# An antibody interface on the tRNA-binding domain of methionine–tRNA ligase

The surface covered by this antibody Fv centres on a loop rich in lysine and arginine, flanked by hydrophobic strand residues and a second loop of small and aromatic residues. It belongs to the tRNA-binding domain of methionine–tRNA ligase from Methanosarcina acetivorans. All structures and binding effects described here are computed, not measured.

Target sequence: DFAKLDIRVGKVLFVEPVKKSRKLLRVEVDIGEEKPRQLVAGMASYYTSEELVGKYVVVLANLKPAKLCGVESNGMMLAADDGGAIVAALMPDKEIKPGSRIR

Starting design: VH: QVQLVQSGAEVKKPGSSVKVSCKASGGSFNKDIMSWVRQAPGQGLEYLGEVRLIWNAINYNKKFKGRVTITADKSTSTAYMELSSLRSEDTAVYYCARDILIIDLDGGLSFYWGQGTMVTVSS VL: DVVMTQSPLSLPVTLGQPASISCRSSQSLLDIYGDNDLNWFQQRPGQSPRRLIYKASERESGVPDRFSGSGSGTDFTLKISRVEAEDVGVYYCMQTLETPGTFGQGTKLEIK

Here is the predicted structure of the unmutated complex.
Amino acid sequence: DFAKLDIRVGKVLFVEPVKKSRKLLRVEVDIGEEKPRQLVAGMASYYTSEELVGKYVVVLANLKPAKLCGVESNGMMLAADDGGAIVAALMPDKEIKPGSRIR
Amino acid sequence: QVQLVQSGAEVKKPGSSVKVSCKASGGSFNKDIMSWVRQAPGQGLEYLGEVRLIWNAINYNKKFKGRVTITADKSTSTAYMELSSLRSEDTAVYYCARDILIIDLDGGLSFYWGQGTMVTVSS
Amino acid sequence: DVVMTQSPLSLPVTLGQPASISCRSSQSLLDIYGDNDLNWFQQRPGQSPRRLIYKASERESGVPDRFSGSGSGTDFTLKISRVEAEDVGVYYCMQTLETPGTFGQGTKLEIK
């Protein structure tokens, strides 16, 4: 079942808040594709641009595209959530090539 | 302890402006959403707009089309709402509200309201 | 803007009996993590509102367990299992998925 998931490391290239949303960030990530991938992540209350841009994050890349508050999301940035106290993005402990697969 | 204290009641003439302040205490002001909501006498709640403080991102209800200006001063933990070109229909109690989306020292997700500021617009 | 529609708008209830208030949104309030961005507020006569329920079903700290929220997507319900005298007031649902946040019309709960 895990092998069905396309989970990759992505390098965050750009972050901005989604205008129509209190909680959503628009994020562009390099996951080893020809073009950066656009994601929408519910982390606006937990991260600034400075805290995310240039960071390596974990991306679930084979989700059906979704449109959230008028913004298309082509995947999911994975995060740990302790029941609302803290939301923390998953990141590799060492730098690794964008597009590297999680197994 | 989270508290929101608003400025006092105001009586204004049509065509003028009013600026209501909302001073927050407790919690981490810089990461909150500060919202403004009004309630005309005998009526329901009507959203005016908000500022997402971590991003300094401001969103307005388009119904008010440029008449509402929301600002915040992080150094004094105070949010402001200014409504211009006042009409008699703007007579209402104006509330600030604080949506705490990040658990800090105050024990969880919370939504707090100020005591309200009565603004009366009459000629 | 997301339209929120409450029913009933007036709710007379016998003391000690259950009460139920419905709220419907013009679009789904589910976010990408499966949470519904729907809140319930109570406004007692002469007071500021207070939040009772967030994420459609999560009770705010200090709110009695006789209050519960349910529903998902576009249809939501606030229930009071045994109405008490202090429950008199107006109840509002509010979506916070999209800006501007929007309120239902309010439901006035009274003891008959």

Numbering is sequential along each chain and follows no antibody scheme. Binder residues are marked VH or VL, and unmarked residues belong to the target.

In the starting design, which is the first lead, target R22 forms salt bridges with VH E50 and VH D99, hydrogen-bonds to VH S35 and VH Y47, and rests against VH I33 and VL T96. Nearby, VH W55 covers V15, P17, L25, T48 and S49, while VL residues meet K20 and K23.

## The R22 pocket and its rim

For the variant combining VH I33→E, VL T96→N and VL L97→G, we would expect weaker binding than the current lead's. The first two edits replace side chains that line R22, and the glycine may loosen CDR-L3. No reliable complex emerges, so these explanations remain conjecture.

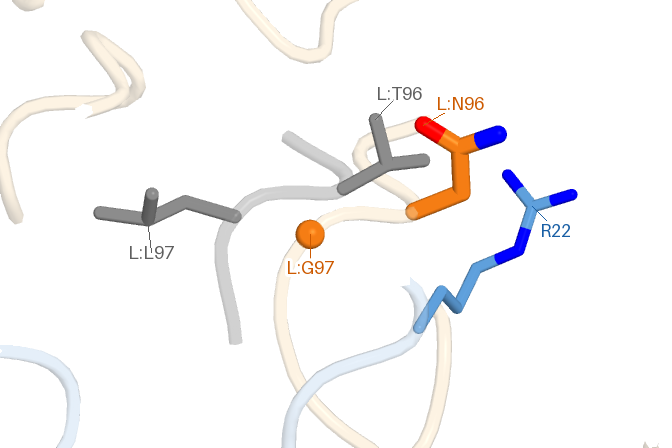
VL L97→G and VL T96→N beside R22, with old side chains in gray, new ones in orange and target residues in blue. These views use one predicted model apiece and draw its polar contacts as dashes; a bond that most other predictions lack is treated as absent in the text.

With VH K31→R, VH A57→V and VL L97→F, predicted affinity rises, and this variant becomes the current lead. Neither original VH residue holds a steady contact, whereas VH R31 forms a salt bridge with E51 and VH V57 lies against P17. VL F97, like the leucine, only grazes the target. The new VH contacts plausibly outweigh a lost hydrogen bond between VH S35 and R22.

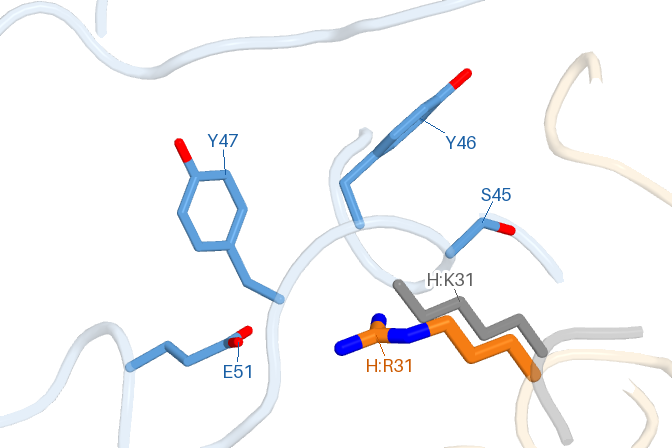
VH K31→R with target S45, Y46, Y47 and E51.

Modelled in complex with the target, the variant carrying VH I33→F, VL I32→V and VL E98→L is seemingly a weaker binder. The replaced residues touch R22, L68 and K20, respectively. Phenylalanine may crowd R22 and valine may fall short of L68, but the new arrangement is too uncertain to tell.

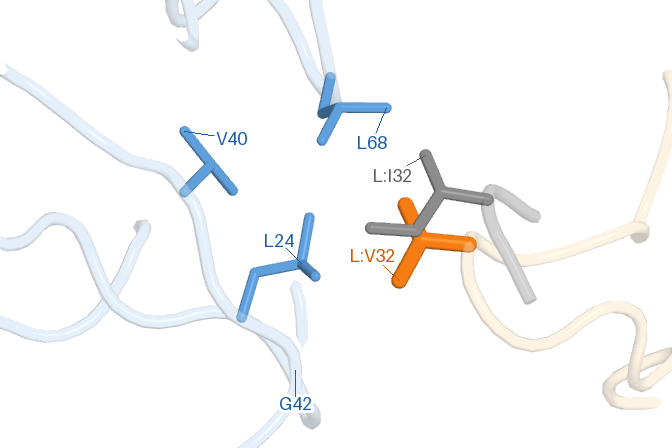
VL I32→V with target L24, V40, G42 and L68.

Once VH R31→G, VH E50→D and VH I102→L are made, the predicted interaction is severely undermined. The variant cannot be placed with confidence. Still, glycine cannot keep the salt bridge to E51, aspartate has less reach toward R22, and leucine reshapes a side chain that fits against S45 and Y46.

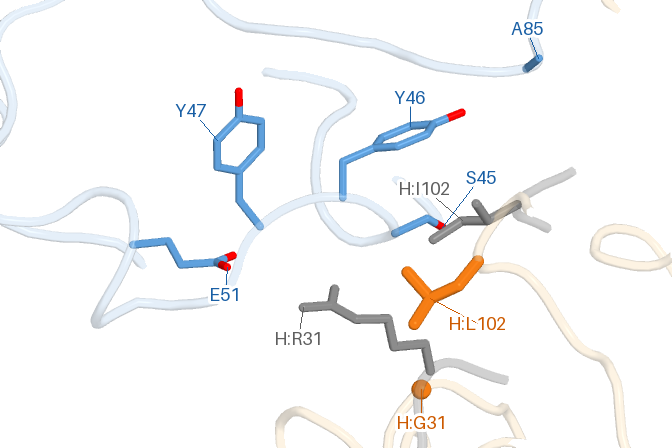
VH I102→L and VH R31→G with target S45, Y46, Y47, E51 and A85.

For VH S35→F with VH I58→V, binding is expected to be weaker than the current lead's. The original residues only brush R22 and K19, respectively, and no dependable geometry shows what replaces them. One possibility is that a phenyl ring does not fit the serine's space beside R22.

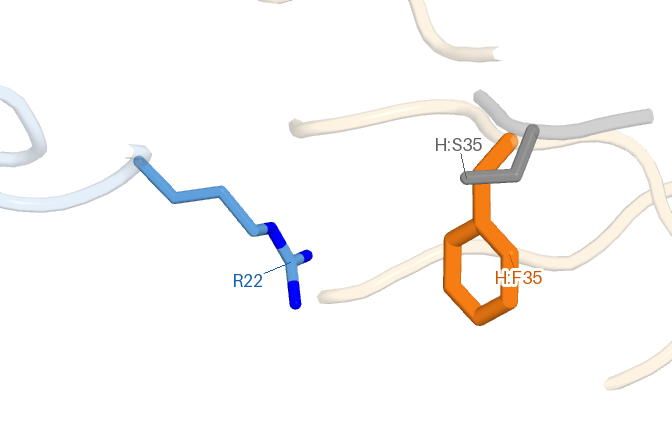
VH S35→F with target R22.

## CDR-L1, CDR-H3 and the surface around G42 and S45

With VH I33→M, VH D99→Y and VL Y33→K, computed affinity falls sharply. The edits remove one of R22's acidic partners, alter its hydrophobic neighbour, and replace the ring that rests on G42 and hydrogen-bonds to its backbone. The new contacts are unresolved, but losing an acid and adding a base probably suits this basic surface poorly.

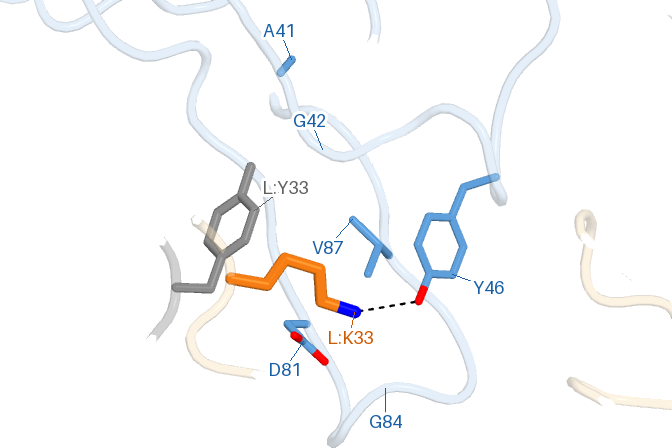
VL Y33→K with target A41, G42, Y46, D81, G84 and V87.

The variant pairing VL Y33→V with VL D37→K appears, when modelled, to be a far weaker binder. VL D37 forms a salt bridge with K23 in the current lead, so lysine could turn attraction into repulsion. The tyrosine's hold on G42 is also given up, and no trustworthy structure separates these effects.

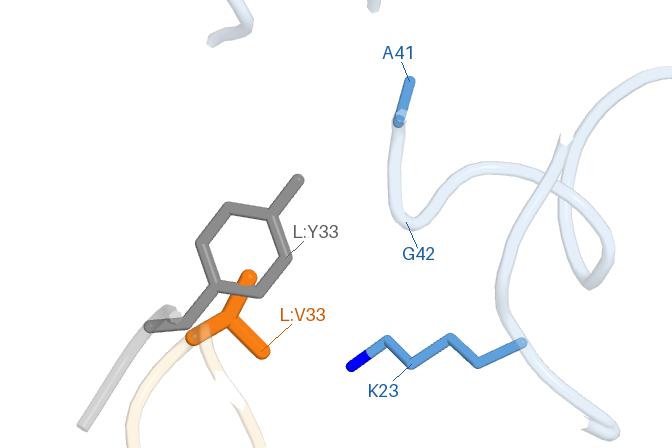
VL Y33→V with target K23, A41 and G42.

After VH I33→V, VH L101→M and VH I102→V, the predicted interaction is strengthened, and all three edits are carried forward. The smaller valines keep their predecessors' contacts, VH V33 with R22 and VH V102 with S45 and Y46. VH M101 lies along R22 and K23, whereas the leucine touches S45. VH S35 also regains its bond to R22, and VL F97 reaches C69. Together, the edits may let the basic loop settle more closely.

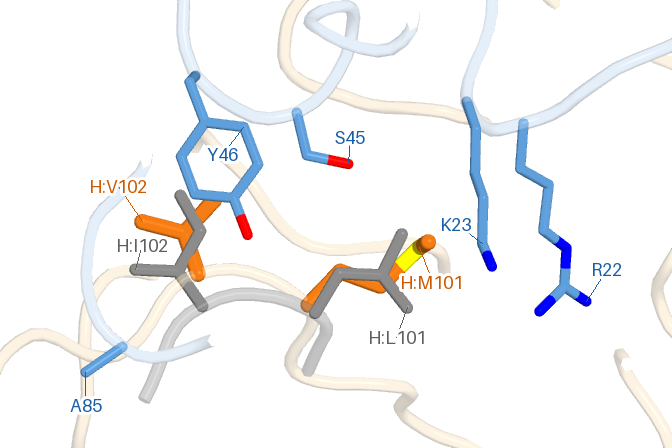
VH L101→M and VH I102→V with target R22, K23, S45, Y46 and A85.

## Side chains and backbone of the basic loop

For VH S35→Q, VH E50→I and VH R52→E, we would expect weaker binding than the current lead's. VH Q35 still hydrogen-bonds to R22, but VH I50 offers only packing in place of a salt bridge. VH E52 touches R22 without the arginine's bonds to the backbone of V18, K19 and S21. These polar losses probably contribute, as may the approach of VL D35 to the like-charged D81.

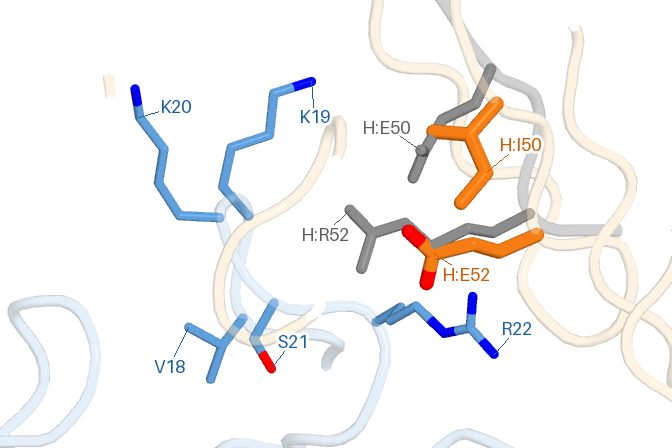
VH R52→E and VH E50→I with target V18 through R22.

With VH R31→K, VH R52→S and VH V102→F, predicted affinity drops steeply. Lysine retains the positive charge yet holds neither E51 nor the Y46 backbone, and serine loses touch with the basic loop. VH F102 still meets S45 and Y46, which makes the missing arginine contacts the likelier cause.

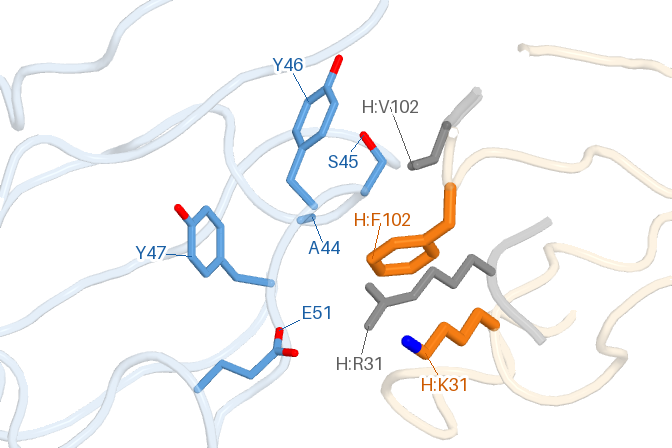
VH V102→F and VH R31→K with target A44 through Y47 and E51.

In the modelled complex, the variant with VH D99→T, VL I32→L and VL T99→D seems a weaker binder. VL L32 keeps the contact with L68, and VL D99 keeps its packing and main-chain pairing with K20, although a second hydrogen bond goes. The clearest loss is the salt bridge to R22, which the neutral VH T99 hardly reaches.

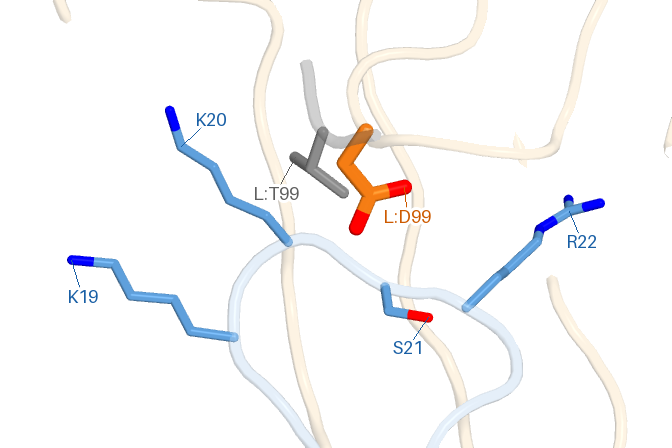
VL T99→D with target K19 through R22.

Once VH V33→W and VH V102→S are introduced, the computed interaction is greatly weakened. Serine gives up the valine's packing against S45 and Y46. Tryptophan still touches R22, but its bulk may displace its neighbours, since VH R52 loses backbone bonds to V18 and K19, and VH R31 loses its bond to Y46.

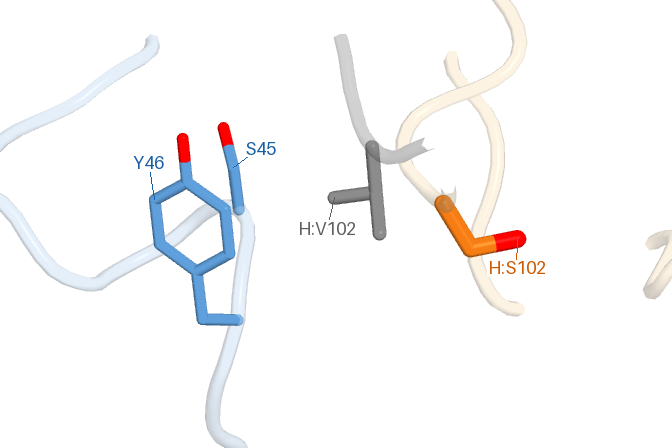
VH V102→S with target S45 and Y46.

For VH R52→Q, VH I103→V and VL T99→S, we would expect stronger binding, and this variant becomes the current lead. Glutamine trades the arginine's backbone bonds for one to the R22 backbone. VH V103 shifts from G84 and A85 to A85 and I86, and VL S99 preserves the main-chain pairing with K20. Elsewhere, VH Y47 replaces VH S35 in bonding to R22, VH W55 gains A44 and VH N59 rests against K19. Arginine is thus dispensable at VH 52. Glutamine may suit because it reaches further than serine and, unlike glutamate, donates hydrogen bonds, though its effect is not isolated.

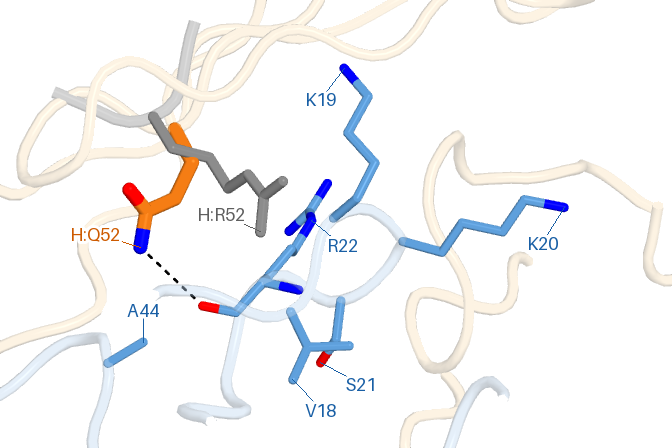
VH R52→Q with target V18 through R22 and A44.

## The VL edge and the hydrophobic patch under CDR-H2

With VL Y33→N and VL E98→L, predicted affinity rises, and both edits pass into the current lead. Asparagine gives up the tyrosine's backbone bonds to G42 and M77 and only skims the target, while leucine maintains the packing against K20. A new salt bridge between VL D35 and K23 may compensate, perhaps because the smaller neighbour allows it. VL E98→L also occurs in an earlier, unsuccessful variant, which shows how little a combined result says about one edit.

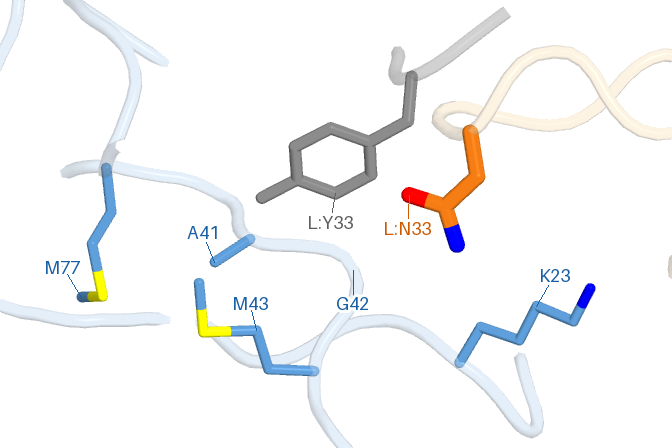
VL Y33→N with target K23, A41, G42, M43 and M77.

Modelled against the target, the variant with VL I32→Q, VL T96→E and VL P100→D is seemingly a much weaker binder. VL E96 turns a packing contact with R22 into a salt bridge, but glutamine loosens the contact that VL I32 now makes with L24. VH Q52 and VH N59 also lose hydrogen bonds to R22 and K19, respectively. The proline scarcely touches K20, so any cost of replacing it more likely involves loop shape or crowded negative charges.

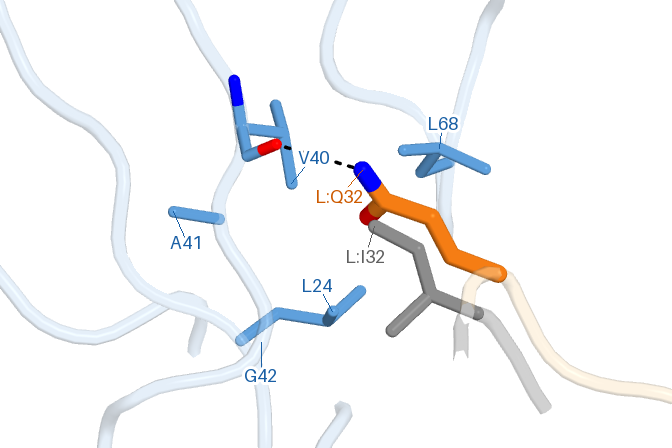
VL I32→Q with target L24, V40, A41, G42 and L68.

Once VH W55→L and VH L105→A are made, the predicted interaction is badly undermined. The tryptophan spans V15, P17, L25, A44, T48 and S49 and hydrogen-bonds to the backbone of A44 and Y47. Leucine retains only packing against P17 and A44. This probably explains much of the decline, although VH A105 also loses the contact with I86.

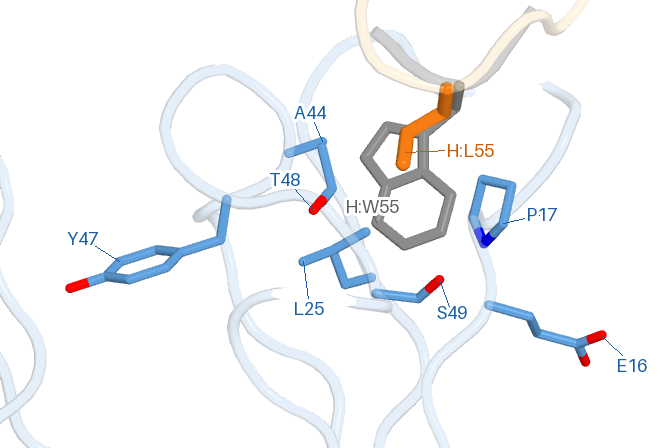
VH W55→L with target E16, P17, L25, A44, Y47, T48 and S49.

## The interface as a whole

The best design overall is the lead established by VL Y33→N and VL E98→L. It also carries K31→R, I33→V, R52→Q, A57→V, L101→M, I102→V and I103→V in VH, and L97→F and T99→S in VL. It is predicted to bind far better than the starting design, with moderate confidence in the modelled interface.

Final design: VH: QVQLVQSGAEVKKPGSSVKVSCKASGGSFNRDVMSWVRQAPGQGLEYLGEVQLIWNVINYNKKFKGRVTITADKSTSTAYMELSSLRSEDTAVYYCARDIMVVDLDGGLSFYWGQGTMVTVSS VL: DVVMTQSPLSLPVTLGQPASISCRSSQSLLDINGDNDLNWFQQRPGQSPRRLIYKASERESGVPDRFSGSGSGTDFTLKISRVEAEDVGVYYCMQTFLSPGTFGQGTKLEIK

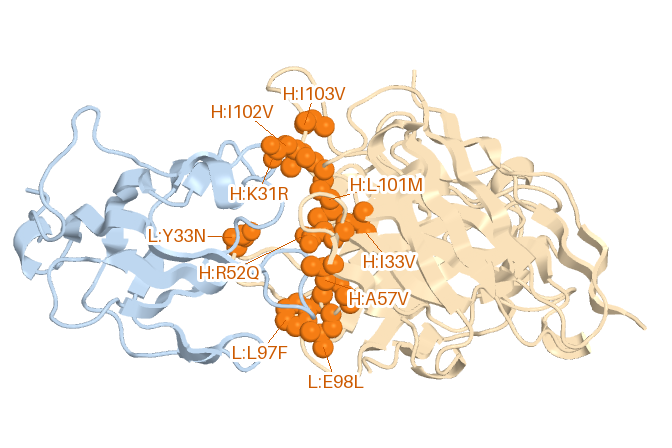
The final complex, with the target in pale blue, the binder in pale orange and side chains that differ from the start as orange spheres.

Because every variant combines edits, preferences at single positions are inferences. The predictions favor enclosing R22 with acids at VH 50 and VH 99, a hydrogen-bonding tyrosine at VH 47, a compact hydrophobic residue at VH 33 and a flexible one at VH 101. Along the same loop, they favor glutamine at VH 52 and a small hydroxyl residue at VL 99 against the backbone, with aspartates at VL 31, VL 35 and VL 37 around K23. On the flanks, they favor tryptophan at VH 55, valine at VH 57, arginine at VH 31 facing E51, and β-branched hydrophobic residues at VH 102 and VL 32.

The predictions disfavor aromatic bulk at VH 33 or VH 35, removal of either acid that holds R22, lysine in place of the acid at VL 37, and smaller or more polar substitutes that abandon the hydrophobic flanks. Even an added salt bridge brings no predicted gain when the surrounding packing and hydrogen bonds are lost with it.